# Side-chain edits in a minibinder against a BrnT family toxin

Target, a bacterial BrnT family toxin: MNGSRQLHFEWDAGKALSNVHKHGVAFTLAASVFRDPRIQTMFDEDHSNGEERWIASGLAANGMLLVVVYTWTEVDPINVNVRIISARKATAAEEDAYEDSL

Starting minibinder: RAEGRFRVSGEIVDDPQGEPAFYVTRVIIDENISAEGVRVLRAFYDEFEATAEPDQRPLLDEVRATLERLEARFQ

All structures and outcomes described here were predicted by computation, and none was measured in an experiment.

1. The first candidate carried Glu11→His, in the binder's first strand. Glu11 hydrogen-bonded to the target's Gln6 and His8 and rested against His8. The edit was predicted to be harmless but no improvement, so the starting sequence remained the working design. The histidine only grazed target Leu7, which suggests that the glutamate's contacts contributed little.

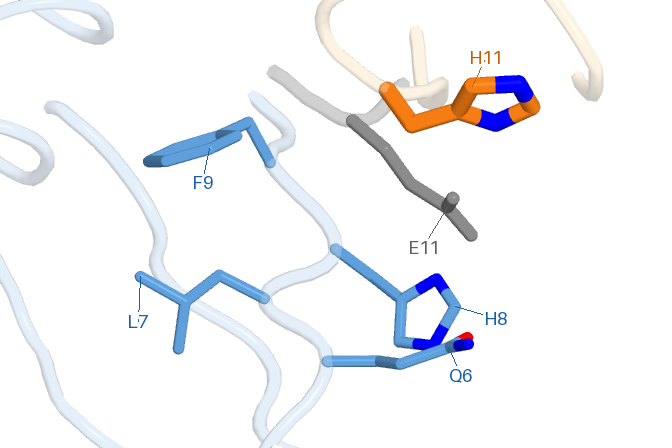
Glu11→His beside target Gln6, Leu7, His8 and Phe9, with the old side chain gray, the new one orange and target residues blue. Here and below, any dashes link polar atoms that lie close in one sampled model; the discussion ignores those that don't recur across predictions.

2. Val8→Met changed a first-strand residue that lay against target Trp11 and shared a backbone hydrogen bond with it. This edit came out as neutral and was not kept. Methionine preserved both interactions, so the site appeared to accept a longer hydrophobic side chain that could flex.

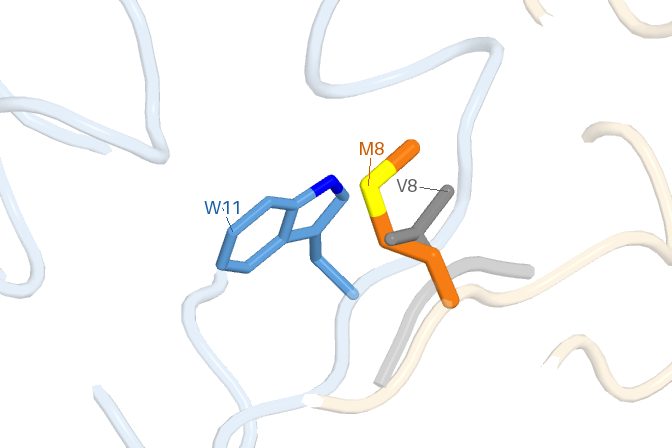
Val8→Met next to target Trp11.

3. Gly10→Asn added a side chain where the binder's backbone hydrogen-bonded to that of target Phe9. It was predicted to be harmful, and glycine stayed. The candidate could not be placed reliably on the target, leaving no contacts to interpret. Possibly the paired strands left no room for a side chain here.

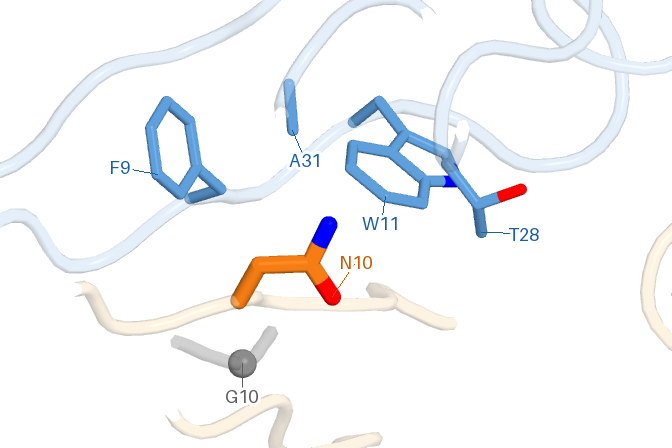
Gly10→Asn with target Phe9, Trp11, Thr28 and Ala31.

4. Val8→Phe put an aromatic ring in place of the valine that touched target Trp11 and paired with its backbone. The prediction marked this edit as harmful, and it was dropped. No dependable bound structure emerged. Since methionine had been tolerated, the likely trouble was the ring's rigid bulk.

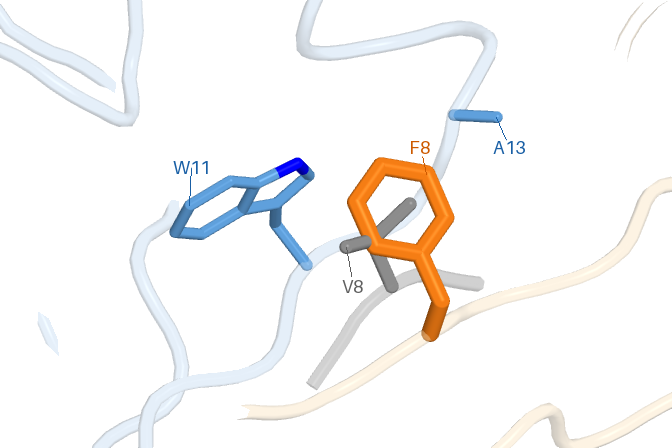
Val8→Phe near target Trp11 and Ala13.

5. Phe6→Tyr added a hydroxyl to a first-strand residue that sat against target Ala13 and formed a backbone hydrogen bond with it. This was predicted to be harmful, so the working design did not change. The binder's placement became uncertain. A longer, more polar ring may have fitted poorly beside the small, nonpolar alanine.

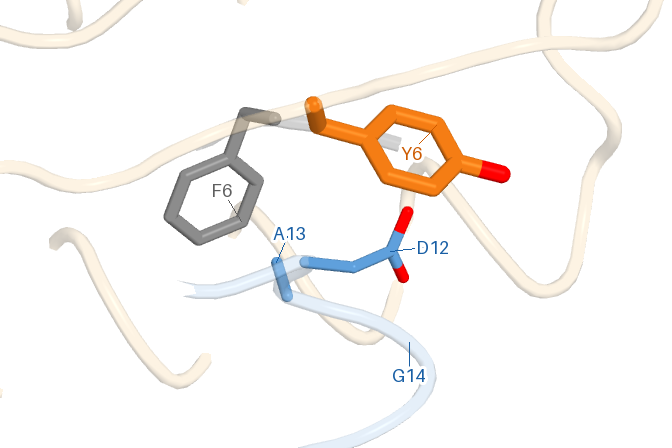
Phe6→Tyr with target Asp12, Ala13 and Gly14.

6. Ser9→Phe replaced a first-strand serine that only brushed the target's Phe9 and Glu10. The edit was predicted to be very helpful, and this candidate became the working design. The new ring lay against target Glu10, while binder Glu11 lost its hydrogen bond to target Gln6 and its packing against His8. Covering the nonpolar stem of Glu10 probably outweighed those losses, and phenylalanine's preference for strands may also have helped.

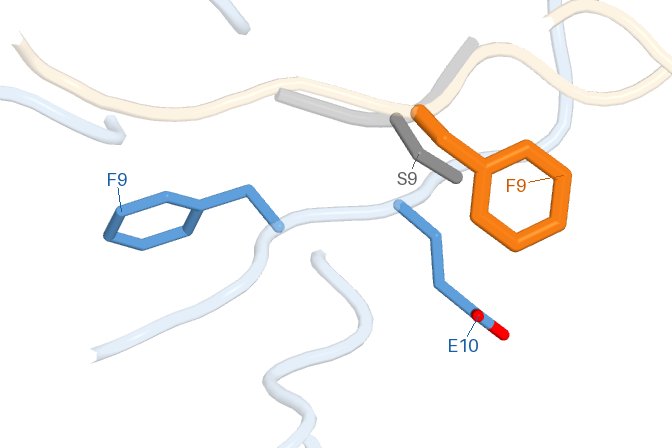
The binder's Ser9→Phe edit opposite the target's Phe9 and Glu10.

7. In the binder's second strand, Phe22→Lys replaced a ring nestled among target Phe9, Trp11, Thr28 and Ala31. The computed effect was very harmful, and phenylalanine was retained. No trustworthy complex was obtained. Lysine would likely have stripped this largely nonpolar patch of its cover and pushed a charge into it.

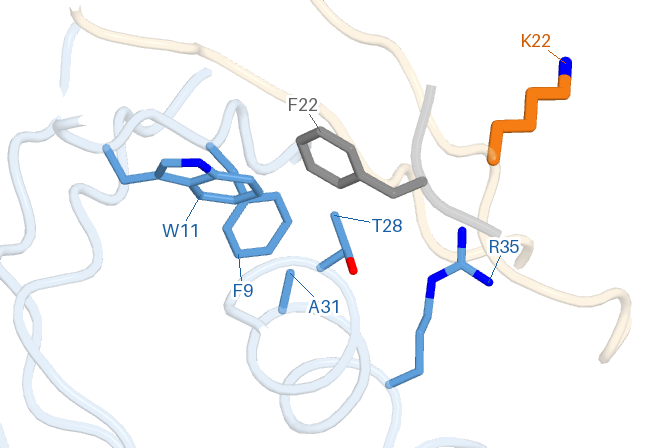
Phe22→Lys laid onto the earlier design's pose, with target Phe9, Trp11, Thr28, Ala31 and Arg35.

8. Val13→Asp altered a first-strand residue in marginal contact with target Arg35. Predicted to be harmful, it was set aside. The aspartate also hardly reached Arg35. Binder Asp15 gained a backbone hydrogen bond to that arginine, and binder Arg7 no longer sat near the like charge of target Arg83, but binder Asp14 lost its salt bridge to Arg35. That loss, perhaps with aspartate's poor fit in strands, seemed to outweigh the gains.

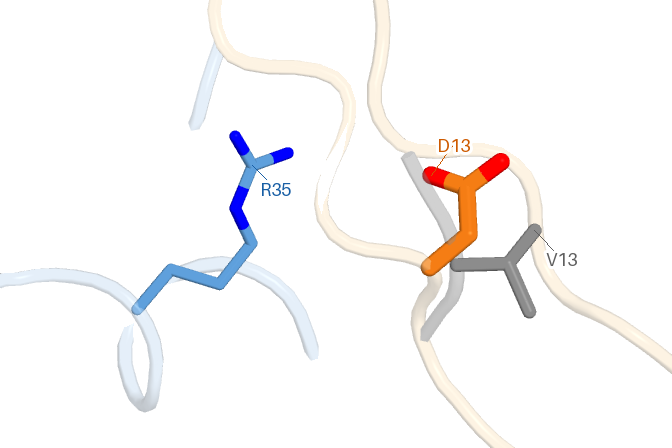
Val13→Asp beside target Arg35.

9. Phe6→Tyr was tried on the working design that now carried Ser9→Phe. Binder Phe6 still leaned on target Ala13 and bonded to its backbone. Here the edit was predicted to be very harmful and was rejected. Tyrosine kept both interactions, so the contacts did not explain the result, although the hydroxyl was unfavorable in both backgrounds.

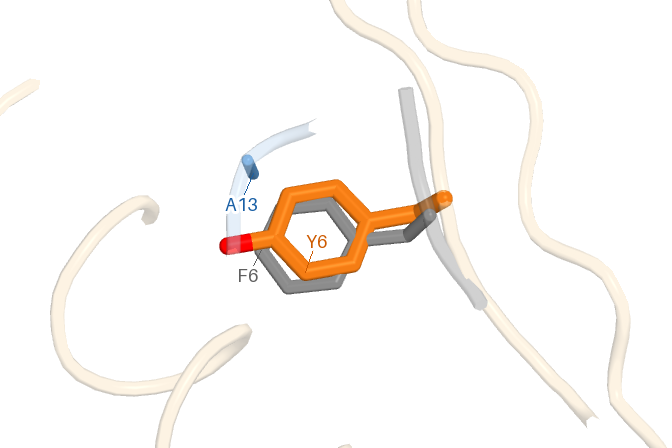
Phe6→Tyr next to target Ala13.

10. Ile12→Tyr changed a first-strand residue that fitted against target Phe9, Ala31, Ser32 and Arg35 and made a backbone hydrogen bond to Arg35. The modelled effect was harmful, and isoleucine stayed. Tyrosine still met Ala31, Ser32 and Arg35 but lost Phe9 and the hydrogen bond, and binder Pro20 eased away from target Ala61. The ring was probably the wrong shape to sit between the target's strand and helix.

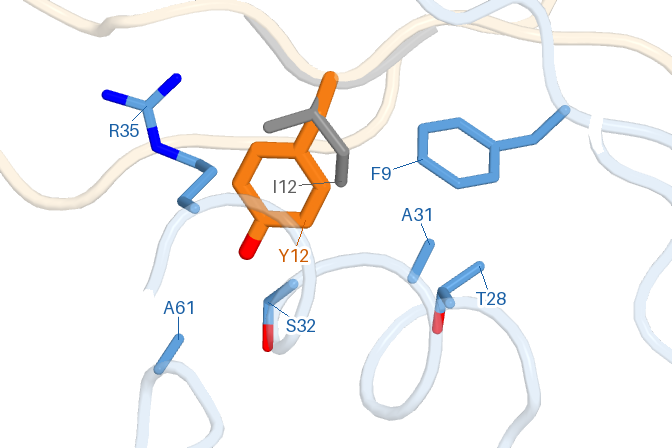
Ile12→Tyr among target Phe9, Thr28, Ala31, Ser32, Arg35 and Ala61.

11. Arg5→Ala shortened a loop residue just before the first strand, where arginine made only glancing contact with target Asp12. It was predicted to be very helpful and joined Ser9→Phe in the working design. Alanine touched Asp12 just as lightly, so the contacts offered no explanation. Removing a long, charged side chain might have let the loop settle more favorably.

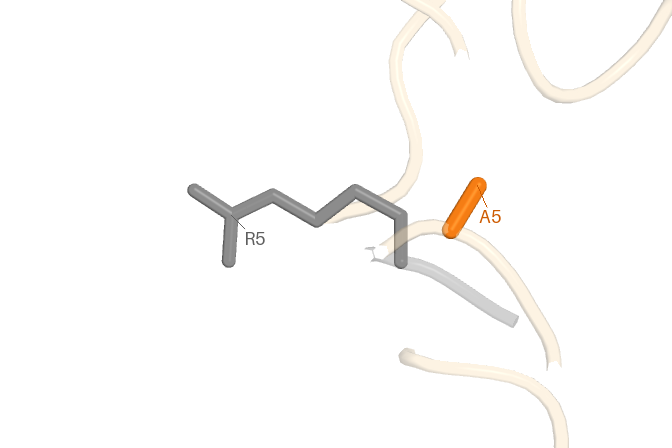
Arg5→Ala, with no target residue close enough to be drawn.

12. Phe22→Pro exchanged the second-strand ring that covered target Phe9, Trp11, Thr28 and Ala31. This edit was computed to be very harmful and went no further. As with lysine, no reliable binding arrangement was found. Both results pointed to a need for the large hydrophobic side chain, and proline, lacking a backbone amide hydrogen, may also have disturbed the strand.

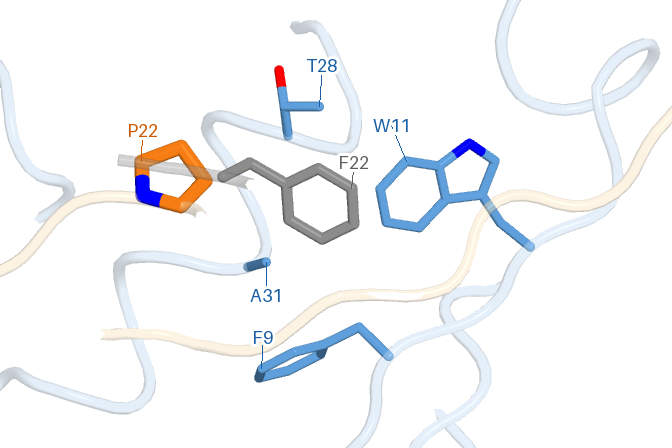
Phe22→Pro with target Phe9, Trp11, Thr28 and Ala31.

13. Val8→Asn placed a polar amide where valine met the side chain and backbone of target Trp11. The predicted effect was very harmful, so valine remained. Asparagine kept the packing and the backbone hydrogen bond, and contacts alone did not account for the drop. Together with methionine and phenylalanine, it suggested that this position needed a nonpolar side chain without a bulky ring.

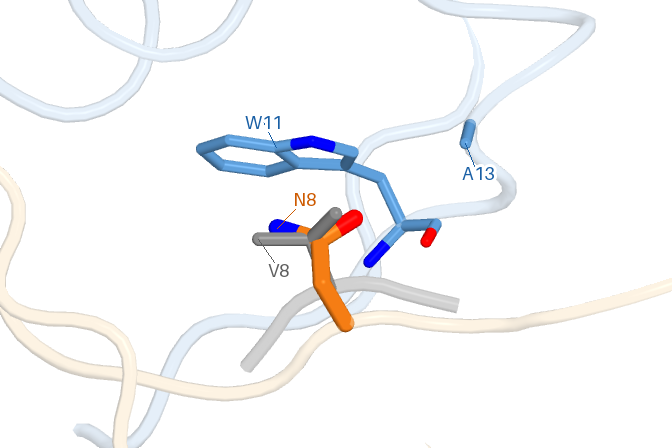
Val8→Asn near target Trp11 and Ala13.

14. Pro20→Trp enlarged a binder loop residue that lightly touched target Ala61. It was predicted to be very harmful and was discarded. The candidate had no well-defined position on the target. Tryptophan may have crowded the interface, or the loop may have depended on proline's rigidity.

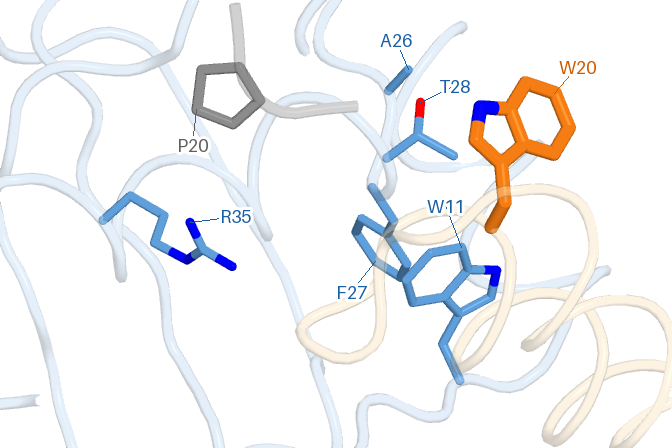
Pro20→Trp laid onto the earlier design's pose, with target Trp11, Ala26, Phe27, Thr28 and Arg35.

15. Near the binder's amino terminus, Ala2→Glu changed a loop residue that skimmed target Asp12 and Gly14. The prediction rated it very harmful, and alanine was kept. Glutamate made no consistent contact with the target. Repulsion from Asp12 was a plausible cause, since losing such faint contacts hardly explained so large an effect.

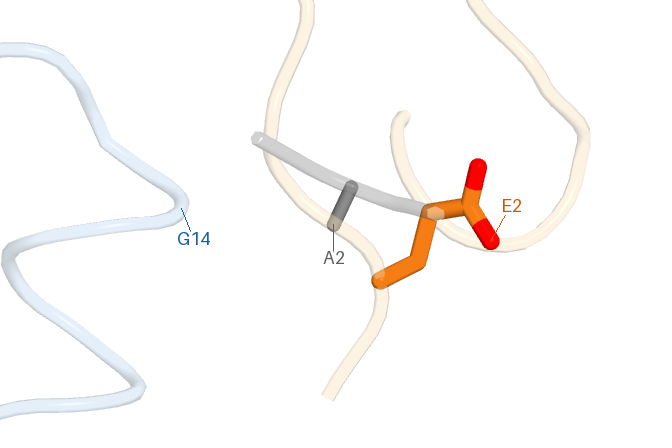
Ala2→Glu near target Gly14.

16. Phe6→Val put a small, branched side chain at the position that rested on target Ala13 and paired with its backbone. The edit was predicted to be helpful and entered the working design. Valine kept both interactions. In the binder's first helix, Val40 shifted from target Leu17 to Ala13 and Gly14, and Ala43 took up contact with Leu17, while binder Arg7 stopped packing against target Trp11. Removing the ring apparently let the helix settle against the target, which would also fit the poor showing of the larger tyrosine.

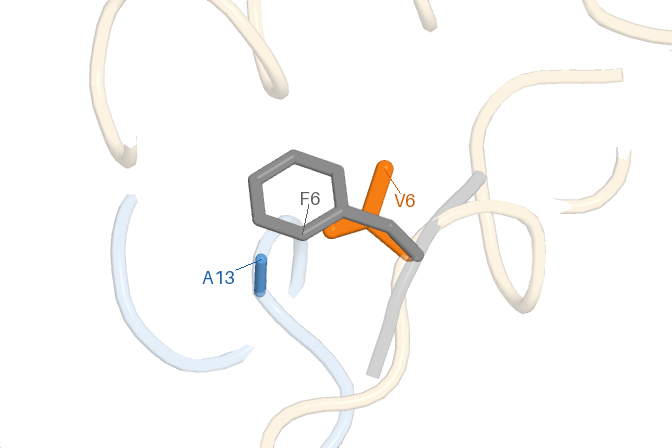
Phe6→Val beside target Ala13.

17. Glu3→Tyr replaced a binder loop residue at the fringe of target Asp12 and Lys15. It was predicted to be harmless, with no clear benefit, and was not adopted. Tyrosine only grazed Asp12, and binder Pro20 gained contact with target Arg35. Position 3 was probably too peripheral for this exchange to matter.

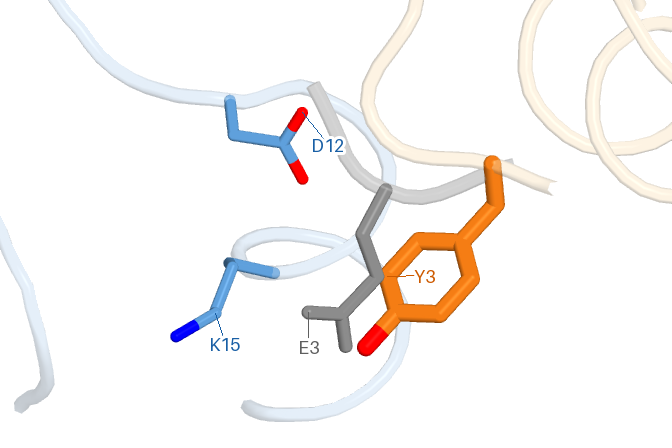
Glu3→Tyr with target Asp12 and Lys15.

The best design overall was candidate 16, carrying Arg5→Ala/Phe6→Val/Ser9→Phe, a combination predicted to be very helpful relative to the start. Its interface was modelled with confidence.

Final sequence: RAEGAVRVFGEIVDDPQGEPAFYVTRVIIDENISAEGVRVLRAFYDEFEATAEPDQRPLLDEVRATLERLEARFQ

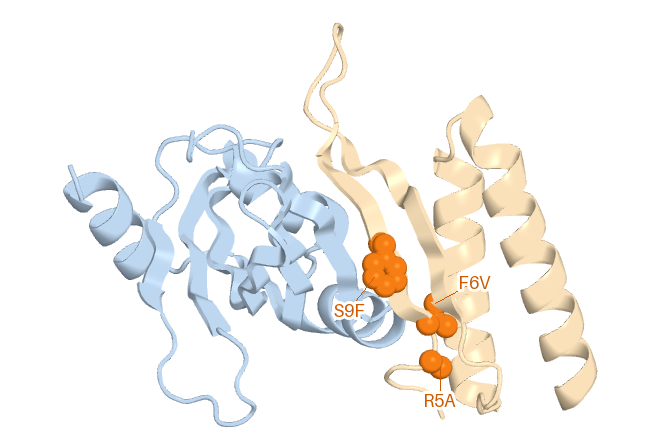
The whole final complex, with the target pale blue, the binder pale orange and side chains that differ from the start as orange spheres.

Against this target, the predictions favored a binder strand paired with the target's backbone, with binder Val6, Val8 and Gly10 hydrogen-bonded to target Ala13, Trp11 and Phe9, respectively. Position 6 did best with a compact hydrophobic residue, which let binder Val40 and Ala43 both meet the target. Position 8 suited valine or methionine, position 9 a phenylalanine lying over target Glu10, and position 10 glycine. Binder Ile12 and Phe22 supplied the hydrophobic cover for the patch around target Phe9, Trp11 and Ala31. Salt bridges flanked this core, from binder Arg7 to target Glu10 and from binder Asp14 to target Arg35. In the binder's loops, alanine was preferred at positions 2 and 5, and proline at 20.

The predictions disfavored tyrosine at binder positions 6 and 12, phenylalanine at 8, tryptophan at 20, asparagine at 8 or 10, acidic residues at 2 or 13, and lysine or proline in place of Phe22.